# Reshaping a minibinder for a plant TIR domain

The target is a TIR domain-containing protein from Asteraceae.

Target sequence, possibly one domain of the protein: MSSTPTSSVQKSFKHEVFLSFRGEDTRKNFVDHLYHALHSKGITTYKDDKNITKGGKIDDQLLRSIEESRLFIIVFSKNYANSSWCLDELVKIMECQKMKEHTAYPIFYDVEPTEVRHQTGAVKRAFVKHEKEDDAERWRDALKEAARSGWVGVEDHF

Starting minibinder, 70 residues: MTREELLELADKYIDIGSDEDLKKAKKILKKLKKEYPDDDEFMTQVITLMPALVLKMREAEEKKAAEAAQ

The two are predicted to dock like this:
């Protein structure tokens, strides 16, 4: 007999920015530099360091952190698609981005947008171990969608 | 203006955050991305300003949409 509306809580953003990245791919301190630049402008930022732990399943706490973030910065790199953790994050990010209150902003770090969109080159090699997994098609769709929505010029989104 | 001066100007426009200043910042950062695509160190500086710009532009568009719905 009790029902509590929960939709109003999901409109409250705990973080302005959520950073999704593969830590082993970025040159020294790129993501730390980005984090500090955002922090210096007073932008609350969640930096997901747990993606280093391979084999871990994305948990409810991480899913909620994604839902509570307004802007998603996705640092695509040559081994991003090797990590099922990163791919699971990406699927959730792209689900949230479809709601108008969220925005995804990809950064292509040493990869081309077309490599991510079409899963070619380094991205294809990183993804190969996932080809027979049940989630493979969902992960491919998320990569394609994120690379389309993430024109670095920004004008296509605003 | 040097590219460093342009970057500082874009940063200032983002901090001010008016609609006009955000448009100026966007033009500056777009120009810098096109002119220096192979300078990784400089491009890192340009890219680190983009999220702040995007957030402020999104907030401005949401405010206009809310006002227009009234």
């Amino acid at each position: 007999m009790s029902s509590t509306p929960t939709s109003s809580v999901q409109k409250s953003f705990k973080h302005e920015v959520f950073l999704s990245f593969r830590g082993e791919d970025t040159r020294k301190n790129f993501v730390d530099h980005l984090y500090h630049a955002l922090h210096s402008k007073g932008i609350t930022t969640y930096k997901d360091d747990k993606n280093i732990t391979k084999g871990g399943k994305i948990d409810d706490q991480l899913l909620r952190s994604i839902e509570e973030s307004r802007l998603f910065i996705i640092v695509f790199s040559k081994n991003y698609a090797n990590s099922s953790w990163c791919l699971d994050e990406l699927v959730k990010i792209m689900e949230c981005q479809k709601m108008k209150e969220h925005t995804a902003y990809p950064i292509f770090y040493d990869v081309e947008p077309t490599e991510v969109r079409h899963q070619t080159g380094a991205v294809k090699r990183a993804f190969v171990k996932h080809e027979k997994e049940d989630d493979a098609e969902r992960w491919r769709d998320a990569l394609k969608e994120a690379a389309r929505s993430g024109w670095v010029g920004v004008e296509d989104h605003f | 203006m040097t590219r460093e001066e342009l970057l500082e100007l874009a940063d200032k426009y983002i901090d001010i955050g008016s609609d006009e200043d955000l448009k100026k910042a966007k033009k500056i950062l777009k120009k810098l991305k096109k002119e220096y695509p192979d300078d990784d160190e400089f491009m890192t500086q340009v890219i680190t300003l983009m999220p702040a710009l995007v957030l402020k532009m999104r907030e401005a568009e949401e405010k206009k949409a809310a006002e227009a719905a009234q």

Every structure and every effect on binding described here comes from computational prediction, not from measurement.

## The binder's third helix

In the starting design, our first template, binder Asp40 grazes target Arg27 and binder Leu49 grazes target Lys41. Is D40E+L49F predicted to compromise binding? No, it stays about the same, and the template is kept. Glu40 forms a salt bridge with target Arg27 and Phe49 rests against target Lys41, but together these closer contacts bring no clear gain.

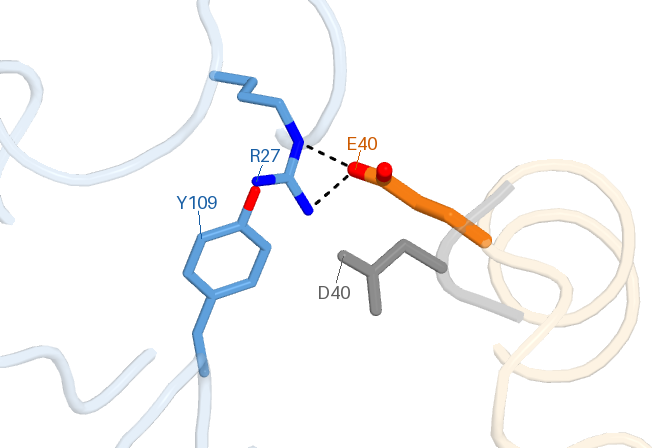
D40E beside target Arg27 and Tyr109, with the old side chain gray, the new one orange and target residues blue. Throughout, dashed lines are the polar contacts of just the one model drawn; a bond that most other predictions lack is treated as absent in the text.

Binder Ala52 also touches target Lys41. Is predicted binding diminished in the A52M variant? No, it is essentially unchanged, so alanine stays. Methionine reaches target Ala37 and Leu38 as well, which suggests spare room here but little reward for filling it.

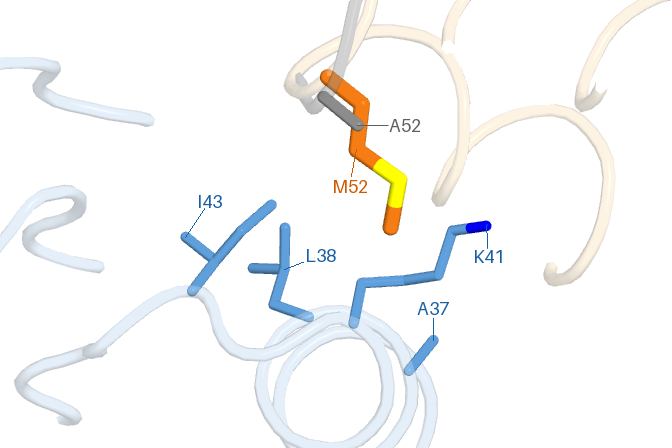
A52M with target Ala37, Leu38, Lys41 and Ile43.

Binder Thr44 lies against target Phe30. Is T44V a help, a hindrance or neither? A predicted help, and this variant becomes the template. Val44 contacts target Phe30, His33 and Leu34, and the binder shifts, bringing its Asp40 against target Phe30 and Tyr109. Valine replaces threonine's hydroxyl with a methyl, which probably suits this largely nonpolar patch without adding much bulk.

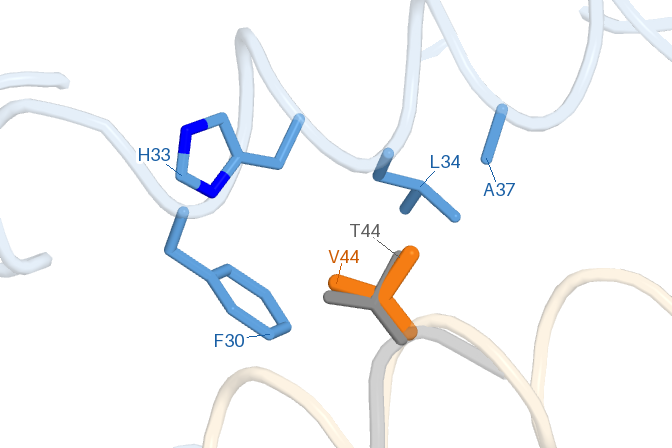
T44V with target Phe30, His33, Leu34 and Ala37, the old binder overlaid on the new pose.

## Along the target's strands and loops

Binder Leu55 now sits against target Arg70 and Leu71. Does L55A compromise binding? Yes, severely in the prediction, and the change is dropped. The binder can no longer be placed reliably, so there are no new contacts to read. Alanine is probably too short to supply leucine's packing.

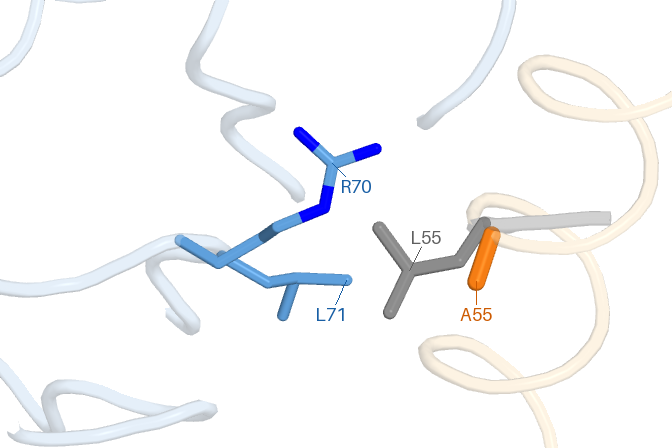
L55A overlaid on the template's pose, beside target Arg70 and Leu71.

Binder Arg58 hydrogen-bonds to target Thr103 and the backbone of target Lys100 and His102, though it lies near the target's like-charged Arg70. Is modelled binding diminished by R58T? Yes, so arginine stays. Threonine only brushes target Thr103. Losing the hydrogen bonds seems to outweigh a new salt bridge between binder Glu62 and target Arg70.

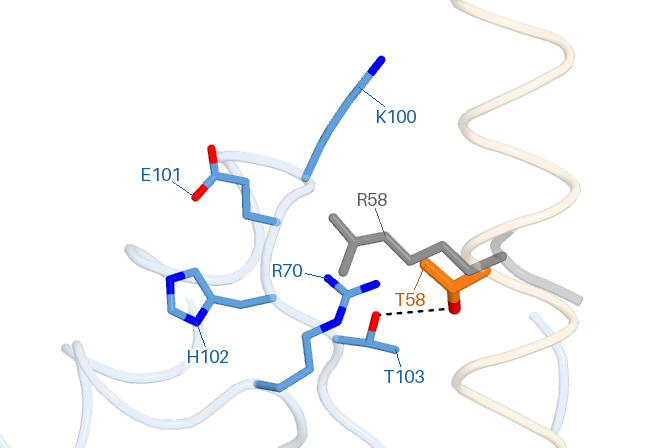
R58T with target Arg70 and Lys100 through Thr103.

## The middle of the interface

Binder Val44 nestles against target Phe30, His33 and Leu34. Does V44M help, hinder or do neither? It is a large predicted hindrance, and valine stays. Methionine loses target Leu34, the binder shifts, and its Asp40 leaves target Phe30 and Tyr109. The longer side chain likely fits poorly, despite being hydrophobic.

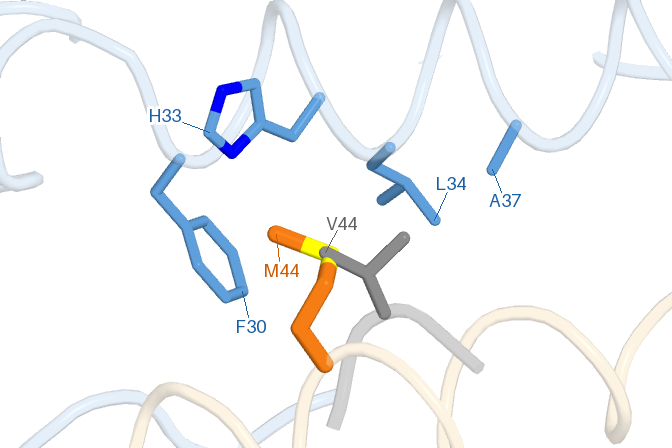
V44M with target Phe30, His33, Leu34 and Ala37.

Binder Pro51 meets target Val17, Leu38 and Ile43. Is P51R expected to compromise binding? Yes, badly, and the template stands. No dependable bound arrangement emerges, plausibly because a long, charged side chain is costly to bury among these nonpolar residues.

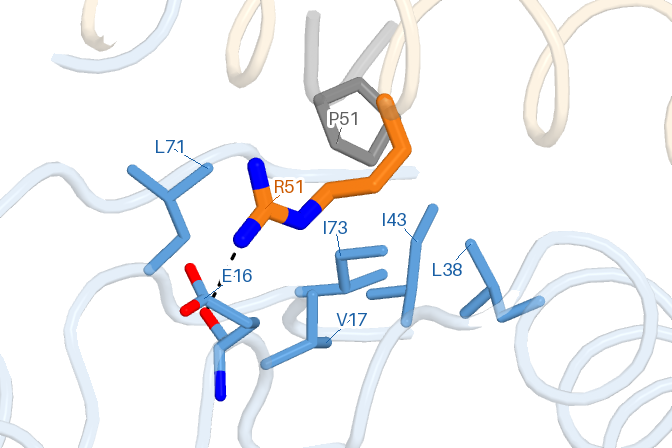
P51R among target residues including Val17, Leu38, Ile43 and Ile73.

Binder Val54 touches target Leu71, Thr103 and Trp151, while binder Arg3 has no lasting target contact. Is predicted binding diminished in the R3K+V54I variant? No, it is enhanced, and both changes enter the template. Ile54 keeps target Leu71 and Thr103 and trades Trp151 for Tyr105, while Lys3 stays out of contact. Isoleucine's extra carbon is the likelier cause, but neither change is tested alone.

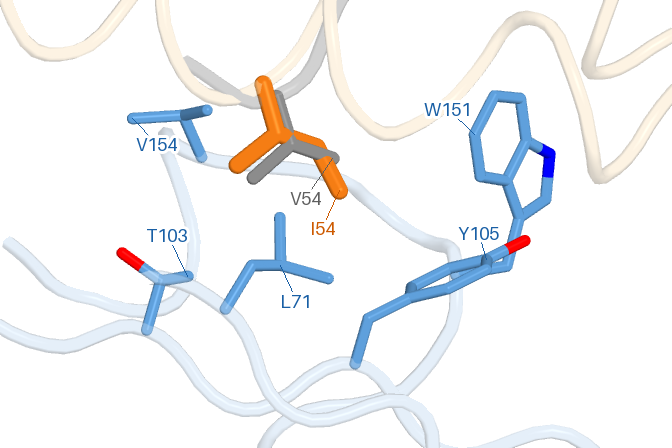
V54I with target Leu71, Thr103, Tyr105, Trp151 and Val154.

Binder Pro51 still faces target Val17, Leu38 and Ile43. What is the computed verdict on P51I: help, hindrance or neither? Neither, really, so it is not adopted. Isoleucine contacts target Leu38 and Ile73, with other contacts gained and lost nearby. The site apparently tolerates a moderately sized nonpolar residue far better than arginine.

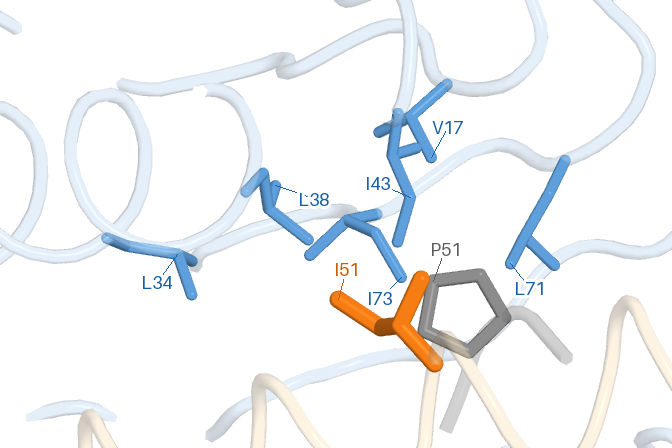
P51I among target residues including Val17, Leu38, Ile43 and Ile73.

## The edges of the interface

Binder Asp40 forms a salt bridge with target Arg27, touches Phe30 and hydrogen-bonds to Tyr109, while binder Glu61 has no steady target partner. Does D40E+E61L compromise predicted binding? Yes, greatly, and both changes are dropped. Glu40 keeps target Arg27 and Tyr109 but loses Phe30. Leu61 engages target Val154, His157 and Phe158, while binder Val44 loses target Leu34. Engaging the target's tail may disturb the main interface, though this pair cannot assign blame.

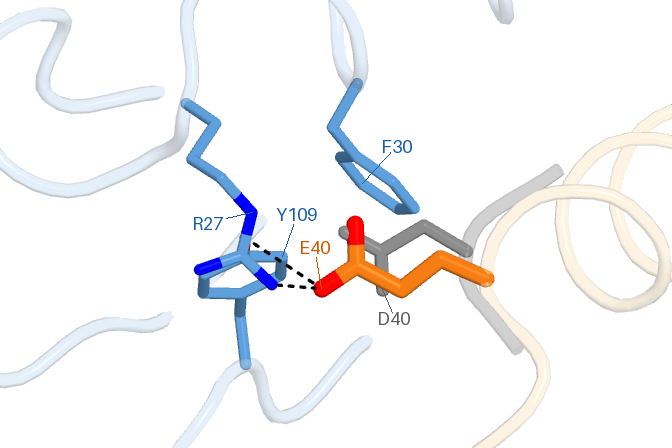
D40E with target Arg27, Phe30 and Tyr109.

On the binder's first helix, Asp11 forms a salt bridge with target Lys41. Is modelled binding diminished in the D11G variant? No, it holds about level, and the template stays. Glycine makes no consistent target contact, so this bridge appears dispensable.

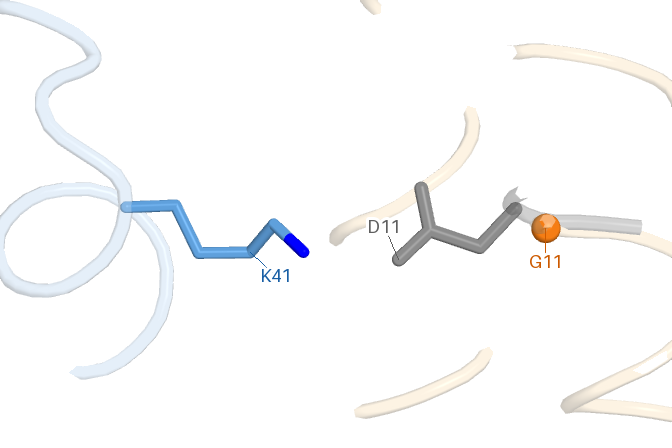
D11G beside target Lys41.

## The central face and its neighboring loops

Binder Leu55 still leans on target Arg70 and Leu71. Is L55Q a help, a hindrance or neither? A major predicted hindrance, so leucine remains. The binder's placement becomes uncertain, as with alanine. Glutamine is close to leucine in size, which suggests that nonpolar character matters here too.

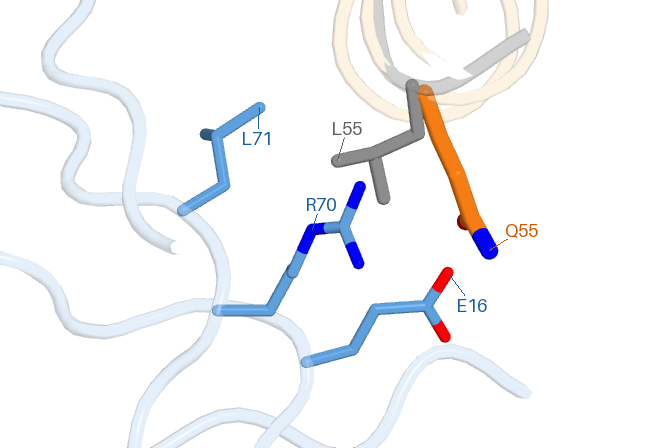
L55Q overlaid on the template's pose, beside target Glu16, Arg70 and Leu71.

Binder Val44 contacts target Phe30, His33 and Leu34, and binder Arg58 hydrogen-bonds to target Lys100, His102 and Thr103. Does V44F+R58W compromise binding? Yes, predicted binding falls sharply, and neither change is kept. In a shifted pose, Phe44 misses target Leu34, while Trp58 lies against target Arg70 and Glu101 through Thr103 without arginine's hydrogen bonds. Both losses echo earlier variants, so either change could be responsible.

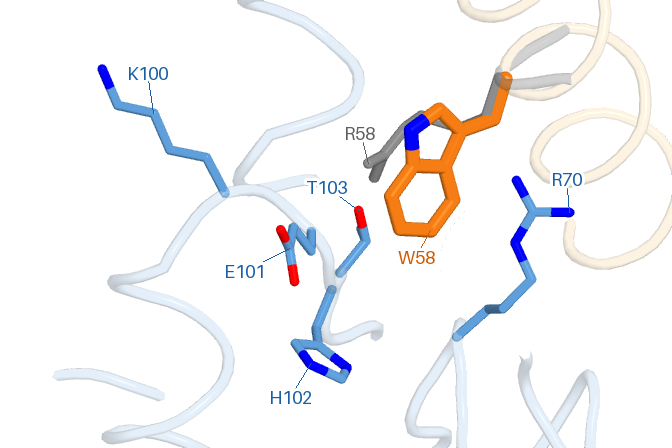
R58W with target Arg70 and Lys100 through Thr103, the old binder overlaid on the new pose.

Binder Pro51 remains against target Val17, Leu38 and Ile43. Is predicted binding diminished in the P51A variant? No, it is enhanced, giving a new template. Alanine only skims target Leu38, Leu71 and Ile73, so its own contacts do not explain the gain. Elsewhere, binder Leu55 reaches target Ile43, and binder Asp15 and Glu62 pair with target Lys41 and Arg70 respectively, although binder Arg58 loses some hydrogen bonding. Alanine favors helices more than proline or isoleucine does, and its small size may let the helix settle better.

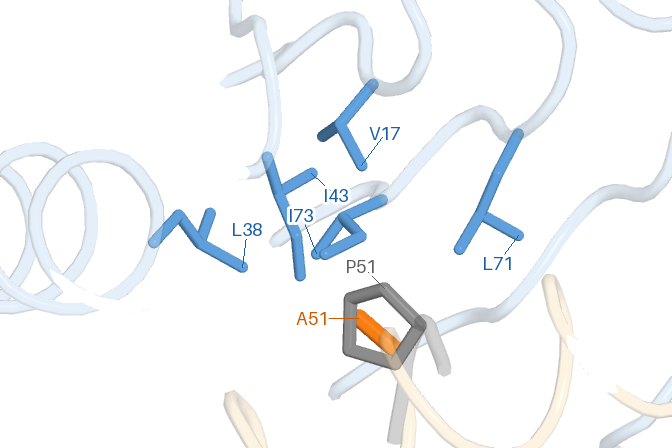
P51A with target Val17, Leu38, Ile43, Leu71 and Ile73.

Binder Thr48 rests on target Ala37, Leu38 and Lys41. Would T48Y help, hinder or do neither? It is predicted to hinder, and threonine stays. Tyrosine touches the same residues, so the contacts offer no clear explanation. Its ring may be too bulky against this target helix.

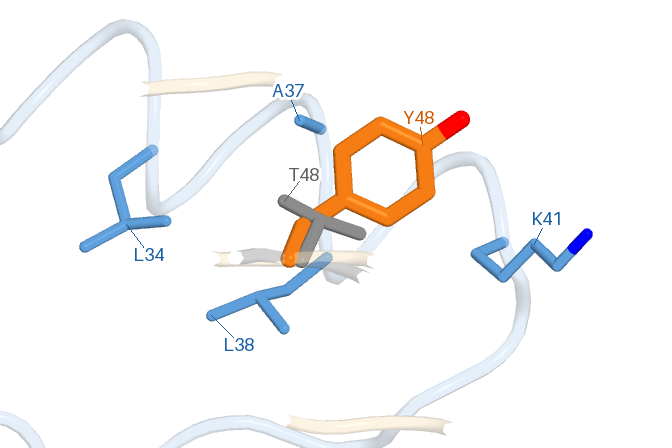
T48Y with target Leu34, Ala37, Leu38 and Lys41.

## Near the target's charged residues

Binder Asp40 still engages target Arg27, Phe30 and Tyr109. Does D40E alone compromise modelled binding? No, it is intact but no better, so the template stands. Glutamate loses target Phe30 yet preserves the salt bridge and hydrogen bond. This points toward E61L, or the combination, as the trouble in D40E+E61L, although the template has since changed.

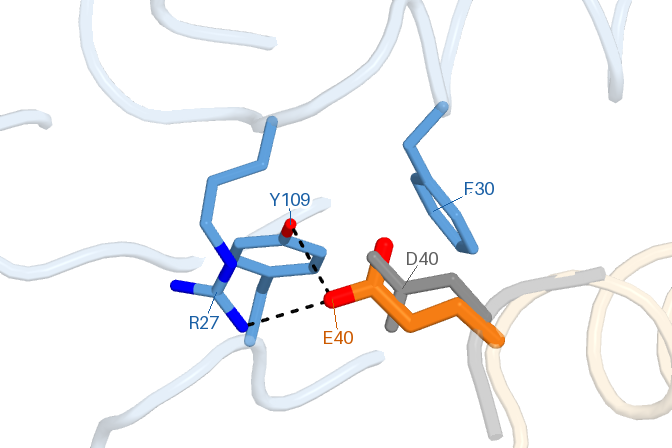
D40E beside target Arg27, Phe30 and Tyr109.

Binder Leu55 now contacts target Glu16, Ile43, Arg70 and Leu71. Is expected binding diminished by L55S? Yes, and leucine is retained. Serine hydrogen-bonds to target Glu16 but gives up the other partners, apparently a poor exchange for leucine's broad packing.

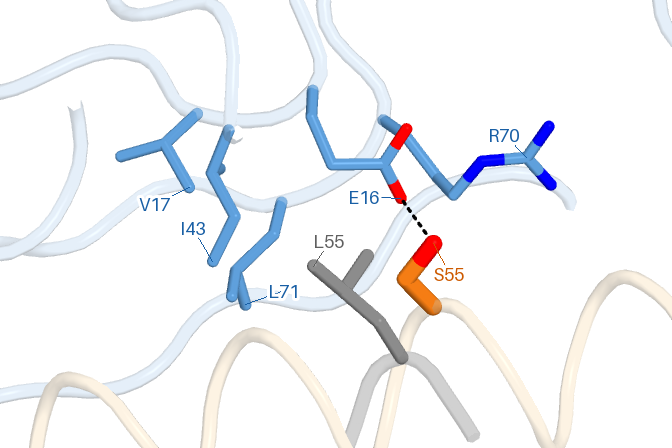
L55S with target Glu16, Val17, Ile43, Arg70 and Leu71.

Binder Asp11 again has a salt bridge to target Lys41. Is D11Q a help, a hindrance or neither? Neither, by prediction, so aspartate stays. Glutamine hydrogen-bonds to that lysine, and binder Asp15 loses its own bridge to it. As with glycine, charge pairing here seems to matter little.

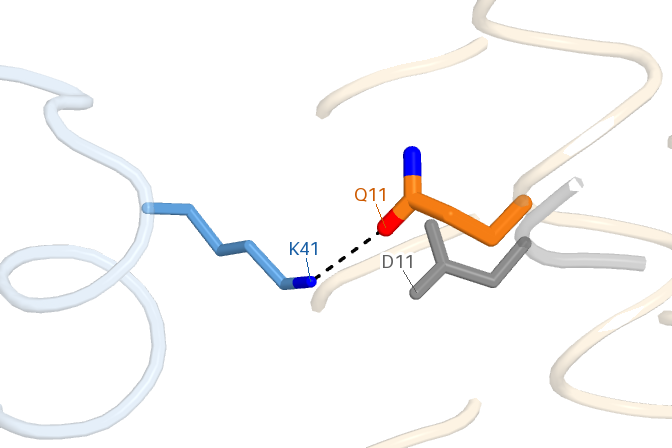
D11Q beside target Lys41.

## What this target wants

The best design carries R3K+T44V+P51A+V54I. It has a confidently modelled interface and is predicted to bind far better than the starting design.

Final sequence: MTKEELLELADKYIDIGSDEDLKKAKKILKKLKKEYPDDDEFMVQVITLMAALILKMREAEEKKAAEAAQ

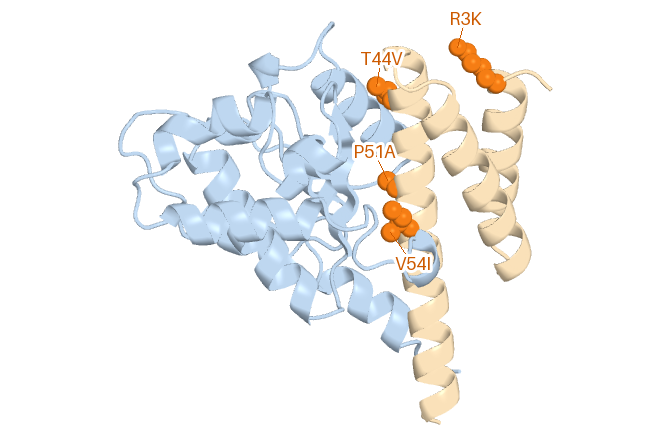
The final complex, with the target pale blue, the binder pale orange and side chains that differ from the start as orange spheres.

The predictions favor a closely fitted, mostly nonpolar face on the binder's third helix. They prefer compact valine at binder position 44, against target Phe30, His33 and Leu34, and small, helix-friendly alanine at 51. Leucine at 55, against target Ile43, Arg70 and Leu71, beats every smaller or more polar replacement tried. Isoleucine at 54 probably helps beside target Leu71 and Tyr105. Binder Ile47 and Met50 also line this face, though neither is varied.

Around that core, the predictions favor binder Arg58, which can hydrogen-bond to the target's loop backbone, and threonine over tyrosine at 48. Either acidic residue serves at binder position 40, facing target Arg27 and Tyr109, while the charge at position 11 looks optional.

They argue against long side chains at binder position 44, arginine at 51, and small or polar residues at 55, and they cast suspicion on leucine at 61. Extra contacts alone do not ensure better predicted binding: size and polarity have to suit each patch.